User: I want to see which surface of the target this antibody Fv covers, then what each replacement does there. The target is the response regulatory domain of hybrid signal transduction histidine kinase H, from Dictyostelium discoideum.
Target sequence: KIMVAEDSLVNQKVACRFLTKLGYKKEEIIFVVNGQQAIDHIENVEMVDVILMDMQMPEVDGCEATTRIRMRYPTTGPHIIGLTANAFNEDKDKCLLSGMCHYLAKPVKMDILAVELKRAW
Starting design: VH: QVHLQQSGAELLRPGTSVKMSCKASGYTSDFNVIGWTKQRPGHGLEWIGDIILSLGIANYNEKFKGKATLTADKSSSTAYMQFSSLTSEDSAIYYCAREDLLDGGVFAYDYWGQGTSVTVSS VL: DIILTQDELSNPVTSGESVSISCRSSKSLLDNFGLNDLNWFLQRPGQSPQLLIYLASNRLSGVSDRFSGSGSGTDFTLEISRVKAEDVGVYYCQQIFVIPETFGGGTKLEIK

Co-folded model of the target and the binder:
């Protein structure tokens, strides 16, 4: 199971197509529009193996969501890959301090995404 | 400008195999998916599968699993399709086409090769 | 597999007329993102298919504004206004909603 936390429906569709071309089934992909929905899904529905976590989201952003997930699931939580606009080095540092495993610059390229997803395994 | 050049026409005997190519040139970047379709007279267009050029990852129409094998050579930007155990039903024109991200988050086959005619004669 | 059904045109079309080509899908092509995963192609005699319309209604850059697509869910239409000799060929719809991607059987446009 893989989660995509992204507030843009267009970007969710792009991610969906990338993931399905890489071999993921649509029913294995979960879409949420903010960090709070990511947390709510993990706590109330099911744990996921990987999260593609957009750094910039309304309400609960990616770093805050990651911090809260790591506090609740310090050793059992998902592999979290941050997605950043590469606009701020501070955001990069906040990503890693929040507990993200890696980060990718937007726009995401399929071959780089494939490498990072392979690392999650 | 994107261009897809397919290999030339093939005349083959039943039971043999064929490997055809699709060389992509003139594109500016990134990462492209090459799709393959089959067209027999009276049967329209039939999707065989696709392959990610840079990664070699293929997706197949279940109908063609075991029949078609898709491979790619990233260094030459060339996709390959091999058909095994040819029969007369494999006589067709085979097209490759690029699927890429268009404006607005859309994926479509925006460039097509000229086609490779395969004739399997007894 | 999703089956796309295209009707035949009953008669050759007179140059300058408008024509509608239908495509019906066995399942809704409206995805969870609010987009209809249907494309339209023209294959002129002796040529490769060429993309005309993507996501049901979006015209590819360089395609004449005489072509327009409409519809949602299971019913889609390609409209061609002021038909010209260059429009002769077979029109195919394609769904990219699920694997395997499938094409309609084609609709042949002829001019008398």
């Amino acid at each position: 199971k893989i989660m995509v936390a992204e507030d843009s429906l267009v970007n969710q569709k792009v991610a969906c197509r990338f993931l399905t071309k890489l071999g993921y089934k649509k029913e294995e992909i979960i879409f949420v529009v903010n960090g709070q929905q990511a947390i709510d899904h993990i706590e109330n529905v099911e744990m996921v193996d990987v999260i593609l976590m957009d750094m910039q989201m309304p309400e609960v952003d990616g770093c805050e969501a990651t911090t809260r997930i790591r506090m609740r699931y310090p050793t059992t939580g998902p592999h979290i890959i941050g997605l950043t606009a590469n606009a701020f080095n501070e955001d990069k540092d906040k990503c890693l301090l929040s507990g993200m495993c890696h980060y990718l610059a937007k726009p995401v390229k399929m071959d780089i995404l494939a490498v990072e997803l392979k690392r999650a395994w | 400008q994107v261009h897809l050049q397919q290999s030339g026409a093939e005349l083959l005997r039943p039971g043999t195999s064929v490997k055809m190519s699709c060389k992509a040139s003139g594109y500016t970047s990134d990462f492209n998916v090459i799709g393959w379709t089959k067209q027999r007279p009276g049967h329209g267009l039939e999707w065989i599968g696709d392959i990610i050029l840079s990664l070699g990852i293929a997706n197949y129409n279940e109908k063609f699993k075991g029949k078609a094998t898709l491979t790619a050579d990233k260094s030459s930007s060339t996709a390959y399709m091999q058909f095994s155990s040819l029969t007369s039903e494999d006589s067709a024109i085979y097209y490759c086409a690029r699927e890429d991200l268009l404006d607005g988050g859309v994926f479509a086959y925006d460039y097509w090769g000229q086609g490779t005619s395969v004739t399997v004669s007894s | 597999d999703i089956i796309l059904t295209q009707d035949e045109l009953s008669n050759p079309v007179t140059s300058g007329e408008s024509v509608s080509i239908s495509c019906r899908s066995s399942k809704s092509l409206l995805d969870n993102f609010g987009l209809n995963d249907l494309n339209w192609f023209l294959q002129r005699p002796g040529q490769s298919p060429q993309l005309l319309i993507y996501l049901a209604s979006n015209r590819l850059s360089g395609v004449s504004d005489r072509f327009s697509g409409s519809g949602s869910g299971t019913d889609f239409t390609l409209e061609i206004s002021r038909v010209k000799a260059e429009d002769v060929g077979v029109y195919y719809c394609q769904q990219i909603f699920v694997i395997p991607e499938t094409f309609g059987g084609g609709t042949k446009l002829e001019i008398k």

Expert: The Fv covers a helical face of the target with many basic side chains: K13, R17, K21 and K26, with K109 on a nearby loop. Between them lie greasy residues, V14, F18 and M110, and one acid, D111, sits at the edge. Residue numbers simply count along each chain. Everything described here, structures and effects alike, is what a structure prediction model expects, not a measurement, and real binding may differ.

User: The first step makes two replacements: I to G at position 57 of VH and I to K at position 96 of VL. What happens?

Expert: In CDR-H2, I57 lightly touches the target's K21 and L22; in CDR-L3, I96 grazes R17. The pair is predicted to weaken binding, so the starting design stays the best so far. G57 reaches nothing, and K96 brings a positive charge near R17, which probably repels it.

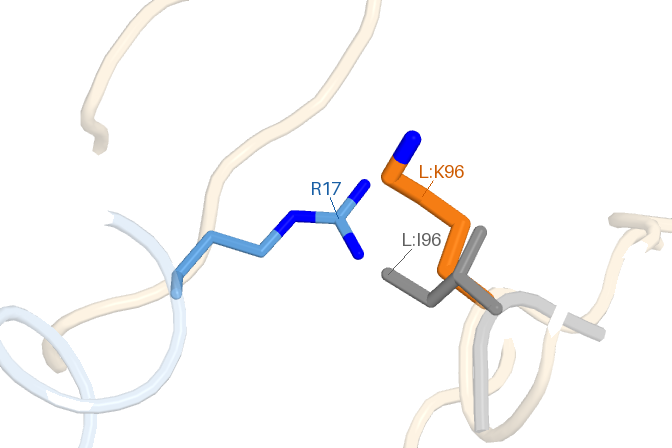
VL I96K beside the target's R17, with the old side chain in gray, the new one in orange and target residues in blue. The close-ups each come from a single predicted structure, whose polar contacts are dashed; the text counts only contacts that most of the models share.

User: Next, V to T at position 106 of VH, in CDR-H3, and F to D at position 97 of VL, in CDR-L3?

Expert: V106 has no lasting contact, while F97 uses its backbone to hydrogen-bond K26 on the target. Together these replacements are predicted to strengthen binding, and both are carried forward. D97 keeps the backbone bond and adds a salt bridge to K26, a natural match of opposite charges. T106 only brushes K13, but the two were not separated.

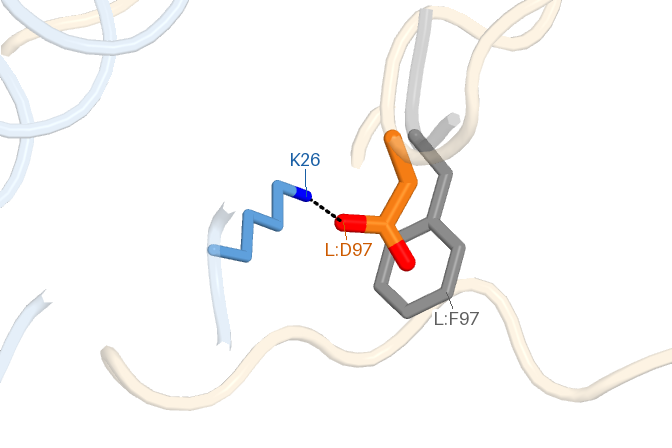
VL F97D next to the target's K26.

User: Now two in CDR-H3: G to F at position 104 and F to L at position 107 of VH?

Expert: G104 sits lightly against V10 and K13, and F107 lies against V14, R17 and F18. This step is predicted to weaken binding, and the best design so far is kept. L107 now meets K13 and R17 but loses V14 and F18, while F104 finds no stable partner. A smaller, non-aromatic side chain may fill the greasy spot less well.

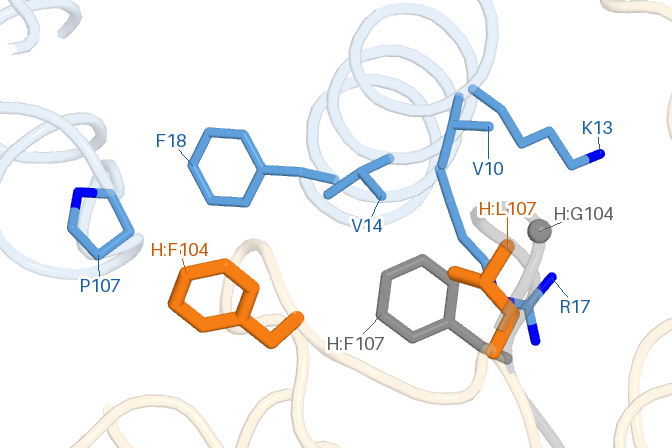
VH G104F and F107L, with the target's V14, R17 and F18 among the residues around them.

User: This step has four: in VH, E to A at position 99, D to S at 103 and G to R at 104; in VL, D to Y at 97.

Expert: E99 bridges to both R17 and K21, D97 pairs with K26, G104 grazes V10 and K13, and D103 is free of the target. The set is predicted to weaken binding and is dropped. A99 touches nothing and Y97 only skims K26, so two acids facing basic residues are gone. R104 does gain V10, and S103 grazes V14, but apparently not enough to compensate.

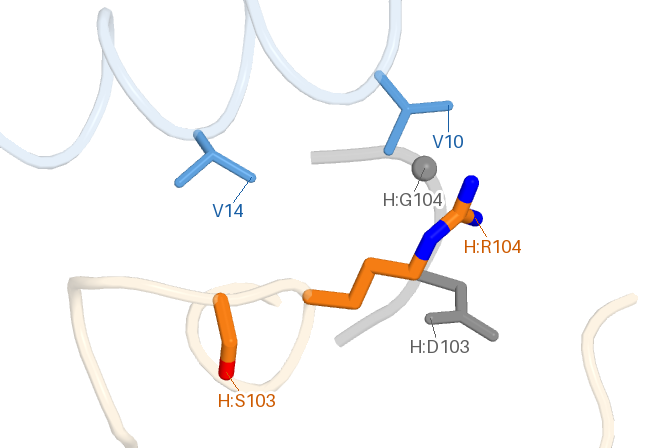
VH D103S and G104R near the target's V10 and V14, with the old binder laid over the new pose.

User: What about L to I at position 55 of VH, in CDR-H2, with V to D at position 98 of VL?

Expert: L55 rests on D111 and A114, whereas V98 contacts nothing. Binding is predicted to stay about the same, so the best design so far does not change. I55 keeps D111 and gives up A114, and D98 still has no partner. Leucine and isoleucine are close in size and greasiness, which fits the small effect.

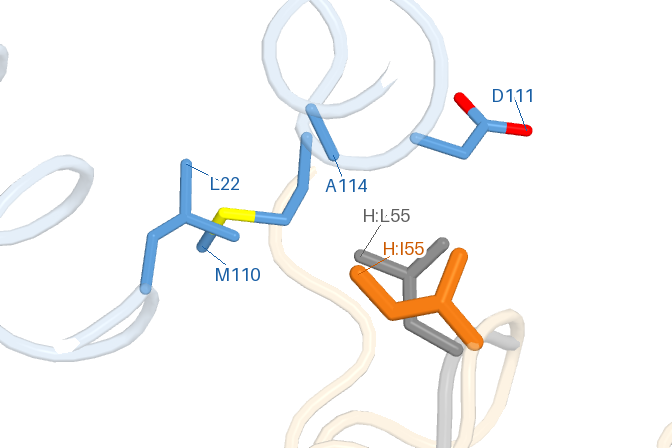
VH L55I near the target's M110, D111 and A114.

User: Then L to F at position 55 and E to T at 99 in VH, plus F to L at 33 and D to Y at 97 in VL?

Expert: Here F33, in CDR-L1, covers Q12, K13, C16 and F31 of the target; the other three have the roles already described. The combination is predicted to weaken binding severely, and it is set aside. T99 loses both salt bridges, and Y97 lies on K26 without a charge to offer. L33 still covers much of its patch and F55 gains M110, so the lost acids look the likelier problem, though nothing isolates them.

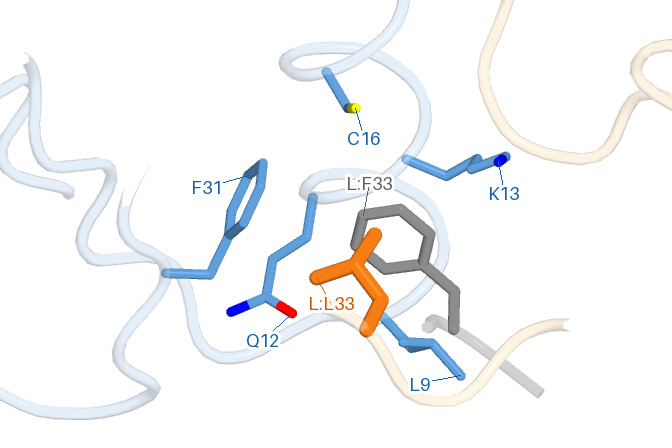
VL F33L over the target's Q12, K13, C16 and F31.

User: Two polar positions next: N to H at position 59 of VH, in CDR-H2, and D to L at position 37 of VL, in CDR-L1?

Expert: N59 hydrogen-bonds the backbone of K21, and D37 forms a salt bridge with K13. Binding is predicted to become far weaker, so both originals stay. H59 lies against K21 without that hydrogen bond. L37 touches nothing, and neighbouring D31 of VL loses its own bridge to K13. An uncharged leucine cannot answer a lysine's charge.

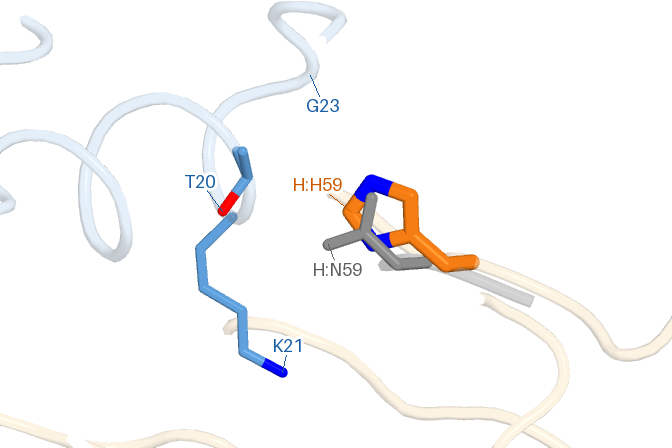
VH N59H beside the target's T20, K21 and G23.

User: And L to M at position 53 with D to E at position 100, both in VH?

Expert: Neither L53, in CDR-H2, nor D100, in CDR-H3, has a lasting contact with the target. No real change in binding is predicted, and the best design so far stands. M53 and E100 are equally without partners, and each resembles the residue it replaces.

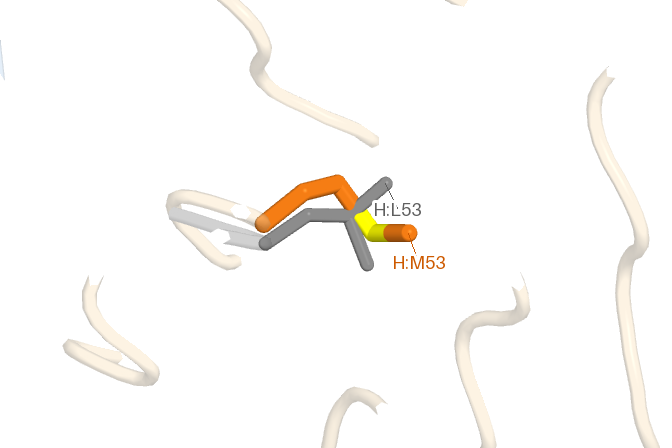
VH L53M, with no target residue near enough to be drawn.

User: Four more: S to T at position 54, E to D at 99 and G to L at 105 in VH, with D to Y at 31 in VL.

Expert: S54 grazes D111, G105 skims V10, K13 and V14, E99 bridges to R17 and K21, and D31 bridges to K13. This step is predicted to weaken binding greatly, and none of it is kept. D99, one carbon shorter, holds R17 but not K21. Y31 moves onto K26, leaving K13 with one acid fewer, which may matter as much.

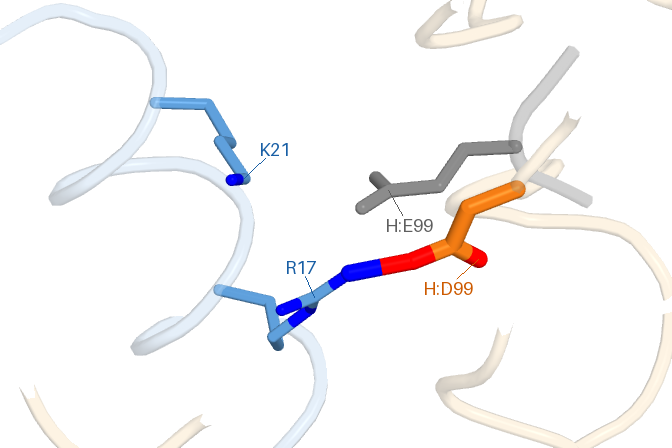
VH E99D facing the target's R17 and K21.

User: Now F to N at position 31 and D to V at 110 in VH, along with V to D at 98 and I to S at 99 in VL?

Expert: F31, in CDR-H1, lies against F18 and M110; the other three have no lasting contact. The group is predicted to strengthen binding, and all four are carried forward. The contacts do not readily explain it: N31 touches F18 and M110 only lightly, and E99 of VH loses its bridge to K21 while keeping R17. D98 now comes near K26, a plausible but unproven help.

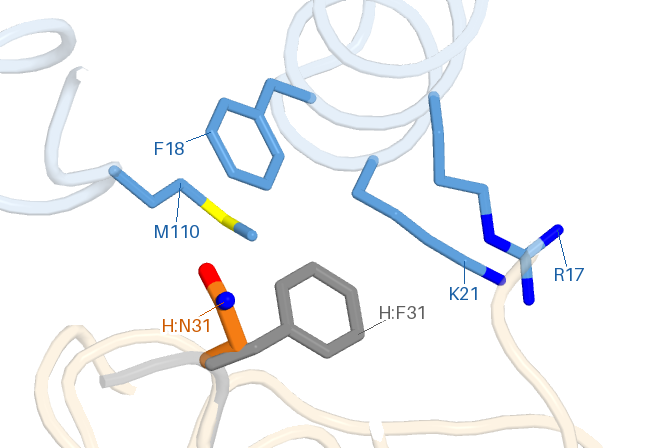
VH F31N near the target's F18 and M110.

User: From that new best, VH takes D to F at position 30, S to D at 54, E to P at 99 and F to Y at 107?

Expert: D30, in CDR-H1, bridges to K109, S54 grazes D111, E99 bridges to R17, and F107 covers V14, R17 and F18. Much weaker binding is predicted, so the best design so far remains. F30 shifts to P107 and P99 touches nothing, losing two salt bridges. D54 also sets an acid near the acid D111. Y107 keeps R17 and F18 but not V14.

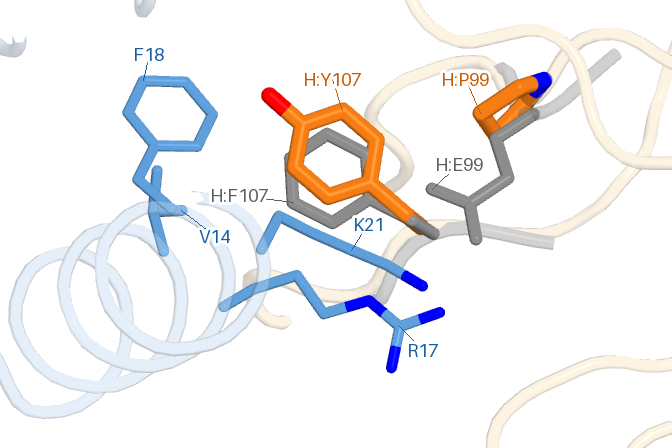
VH E99P and F107Y around the target's V14, R17, F18 and K21.

User: Next come D to R at position 50, I to L at 57 and F to Y at 107 in VH, and D to Y at 37 in VL.

Expert: D50, in CDR-H2, bridges to K21, and D37 of VL bridges to K13; I57 and F107 have their earlier contacts. A large loss of binding is predicted, and the step is rejected. The model cannot settle on how this variant sits, so its new contacts are unreadable. Swapping an acid for arginine opposite a lysine would be expected to repel.

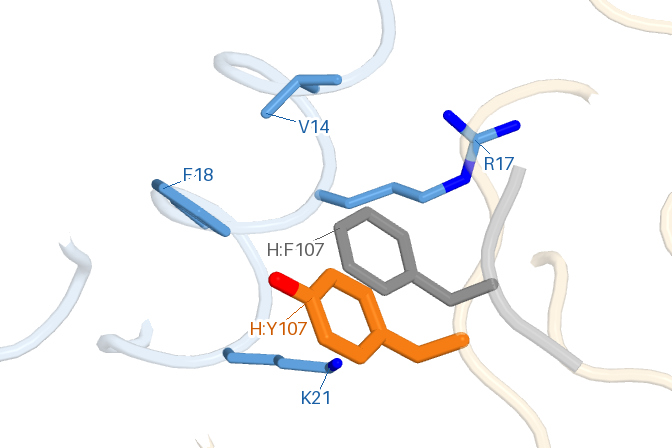
VH F107Y against the target's V14, R17, F18 and K21.

User: What do F to V at position 107 of VH and L to W at position 55 of VL do?

Expert: F107 fills the space by V14, R17 and F18, while L55 of VL, in CDR-L2, just reaches K13. Together they are predicted to weaken binding, and neither is adopted. V107 keeps only R17, perhaps because it is too small. W55 gains V10 and K13, and L101 of VH takes up V14, yet the balance is still unfavorable.

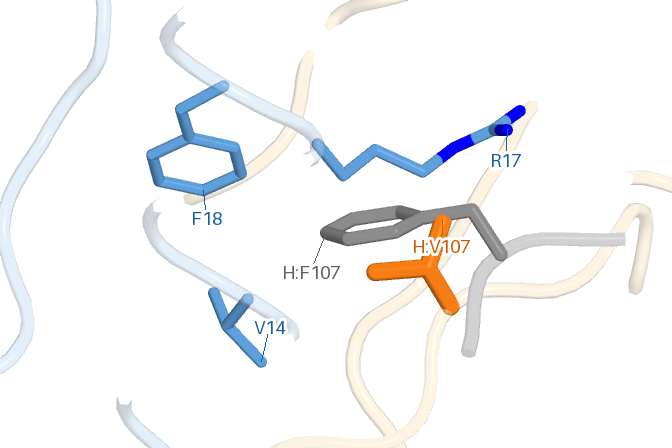
VH F107V by the target's V14, R17 and F18.

User: Then V to I at position 33 and I to G at 57 in VH, with F to R at 33 and D to A at 37 in VL?

Expert: V33 of VH, in CDR-H1, lightly meets K21 and M110, and I57 grazes K21 and L22. F33 of VL covers Q12, K13, C16 and F31, and D37 bridges to K13. Binding is predicted to drop sharply, leaving the best design so far in place. Again no trustworthy placement emerges. R33 would add positive charge beside K13 just as D37's negative charge disappears, a likely clash of charges.

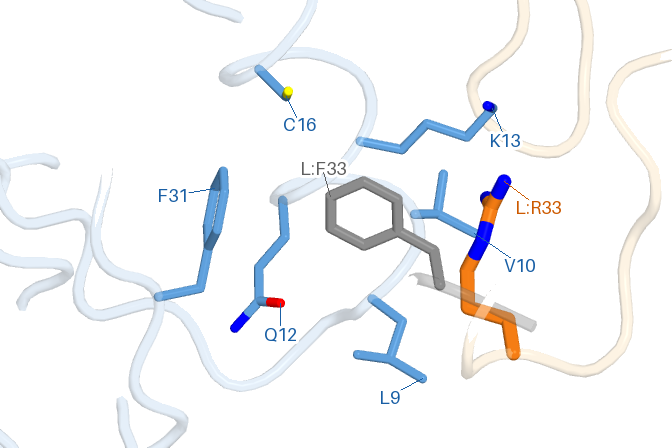
VL F33R, laid onto the earlier design's pose, near the target's Q12, K13, C16 and F31.

User: How about D to E at position 30 and G to W at position 104, both in VH?

Expert: D30 bridges to K109, and G104 grazes V10 and K13. The pair is predicted to weaken binding, so it goes no further. E30 lies along K109 without a salt bridge and comes close to D111, where like charges should repel. W104 gains V10, and N31 gains hydrogen bonds to the backbone of V108 and M110, but F107 loses F18.

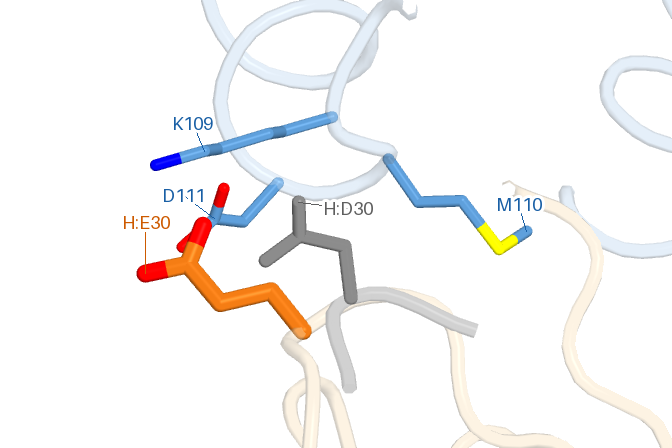
VH D30E between the target's K109 and D111.

User: Another four: S to L at position 54 and F to Y at 107 in VH, D to G at 31 and D to S at 37 in VL.

Expert: S54 grazes D111, F107 covers V14, R17 and F18, and both VL acids bridge to K13. Far weaker binding is predicted, and the originals are retained. G31 offers nothing, and S37 manages only a hydrogen bond to K13, so that lysine loses both opposing charges. L54 has no lasting contact, and Y107 again misses V14.

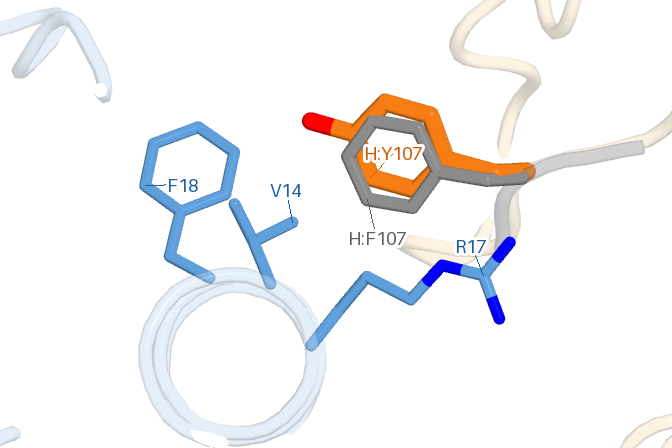
VH F107Y by the target's V14, R17 and F18.

User: And E to G at position 99, G to R at 104 and F to Q at 107 in VH, with D to N at 37 in VL?

Expert: E99 bridges to R17, G104 grazes V10 and K13, F107 covers V14, R17 and F18, and D37 bridges to K13. The step is predicted to weaken binding heavily and is not kept. Q107 hydrogen-bonds K21 and N37 reaches K13 and R17, but these neutral links replace an aromatic contact and a salt bridge. G99 touches nothing, and E101 of VL also loses R17. R104 gains only V10.

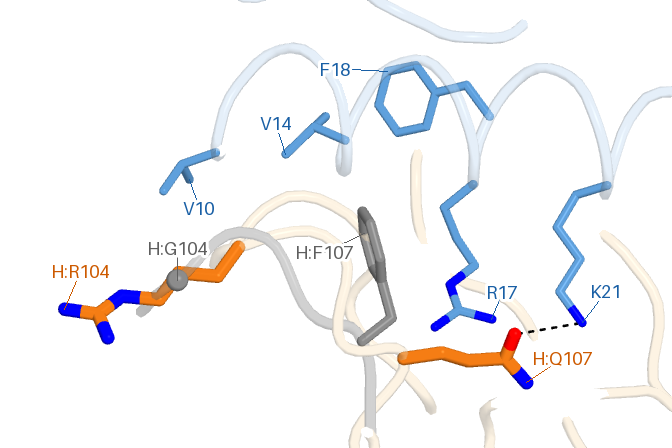
VH G104R and F107Q near the target's V10, V14, R17, F18 and K21.

User: Which design comes out best overall, and what does this target want from a binder?

Expert: The best is the design from the F31N step. It carries F31N, V106T and D110V in VH and F97D, V98D and I99S in VL, and is predicted to bind far more strongly than the start.
Best design: VH: QVHLQQSGAELLRPGTSVKMSCKASGYTSDNNVIGWTKQRPGHGLEWIGDIILSLGIANYNEKFKGKATLTADKSSSTAYMQFSSLTSEDSAIYYCAREDLLDGGTFAYVYWGQGTSVTVSS VL: DIILTQDELSNPVTSGESVSISCRSSKSLLDNFGLNDLNWFLQRPGQSPQLLIYLASNRLSGVSDRFSGSGSGTDFTLEISRVKAEDVGVYYCQQIDDSPETFGGGTKLEIK

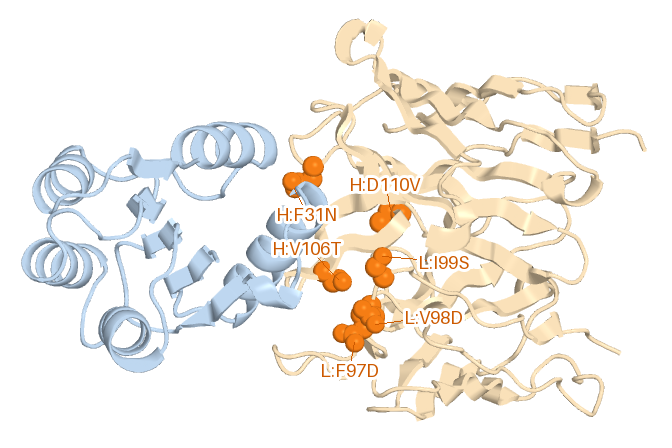
The whole complex, target in pale blue and binder in pale orange, with the side chains that differ from the start as orange spheres.

User: So what should I carry to the next design?

Expert: The predictions favor acids facing the target's basic residues: D31 and D37 of VL toward K13, E99 of VH and E101 of VL toward R17, D50 of VH toward K21, and D30 of VH toward K109. Every replacement tried at E99 or D37 came in a step that weakened binding, even the conservative E99D and D37N, though always with other changes. D97 of VL suits K26, though in the best design only its backbone hydrogen bond persists.

Between the charges, the surface favors aromatic bulk: F107 of VH against V14, R17 and F18, and F33 of VL over Q12, K13, C16 and F31. L, V, Y and Q at position 107 all appeared in weakened steps, again never alone. N59 of VH is worth keeping for its bond to the backbone of K21.

What to avoid, with the same caution, is positive charge facing K13, R17 or K21, and acids pushed toward D111. Positions 53 and 100 of VH look tolerant of similar residues, and L55 of VH accepts isoleucine.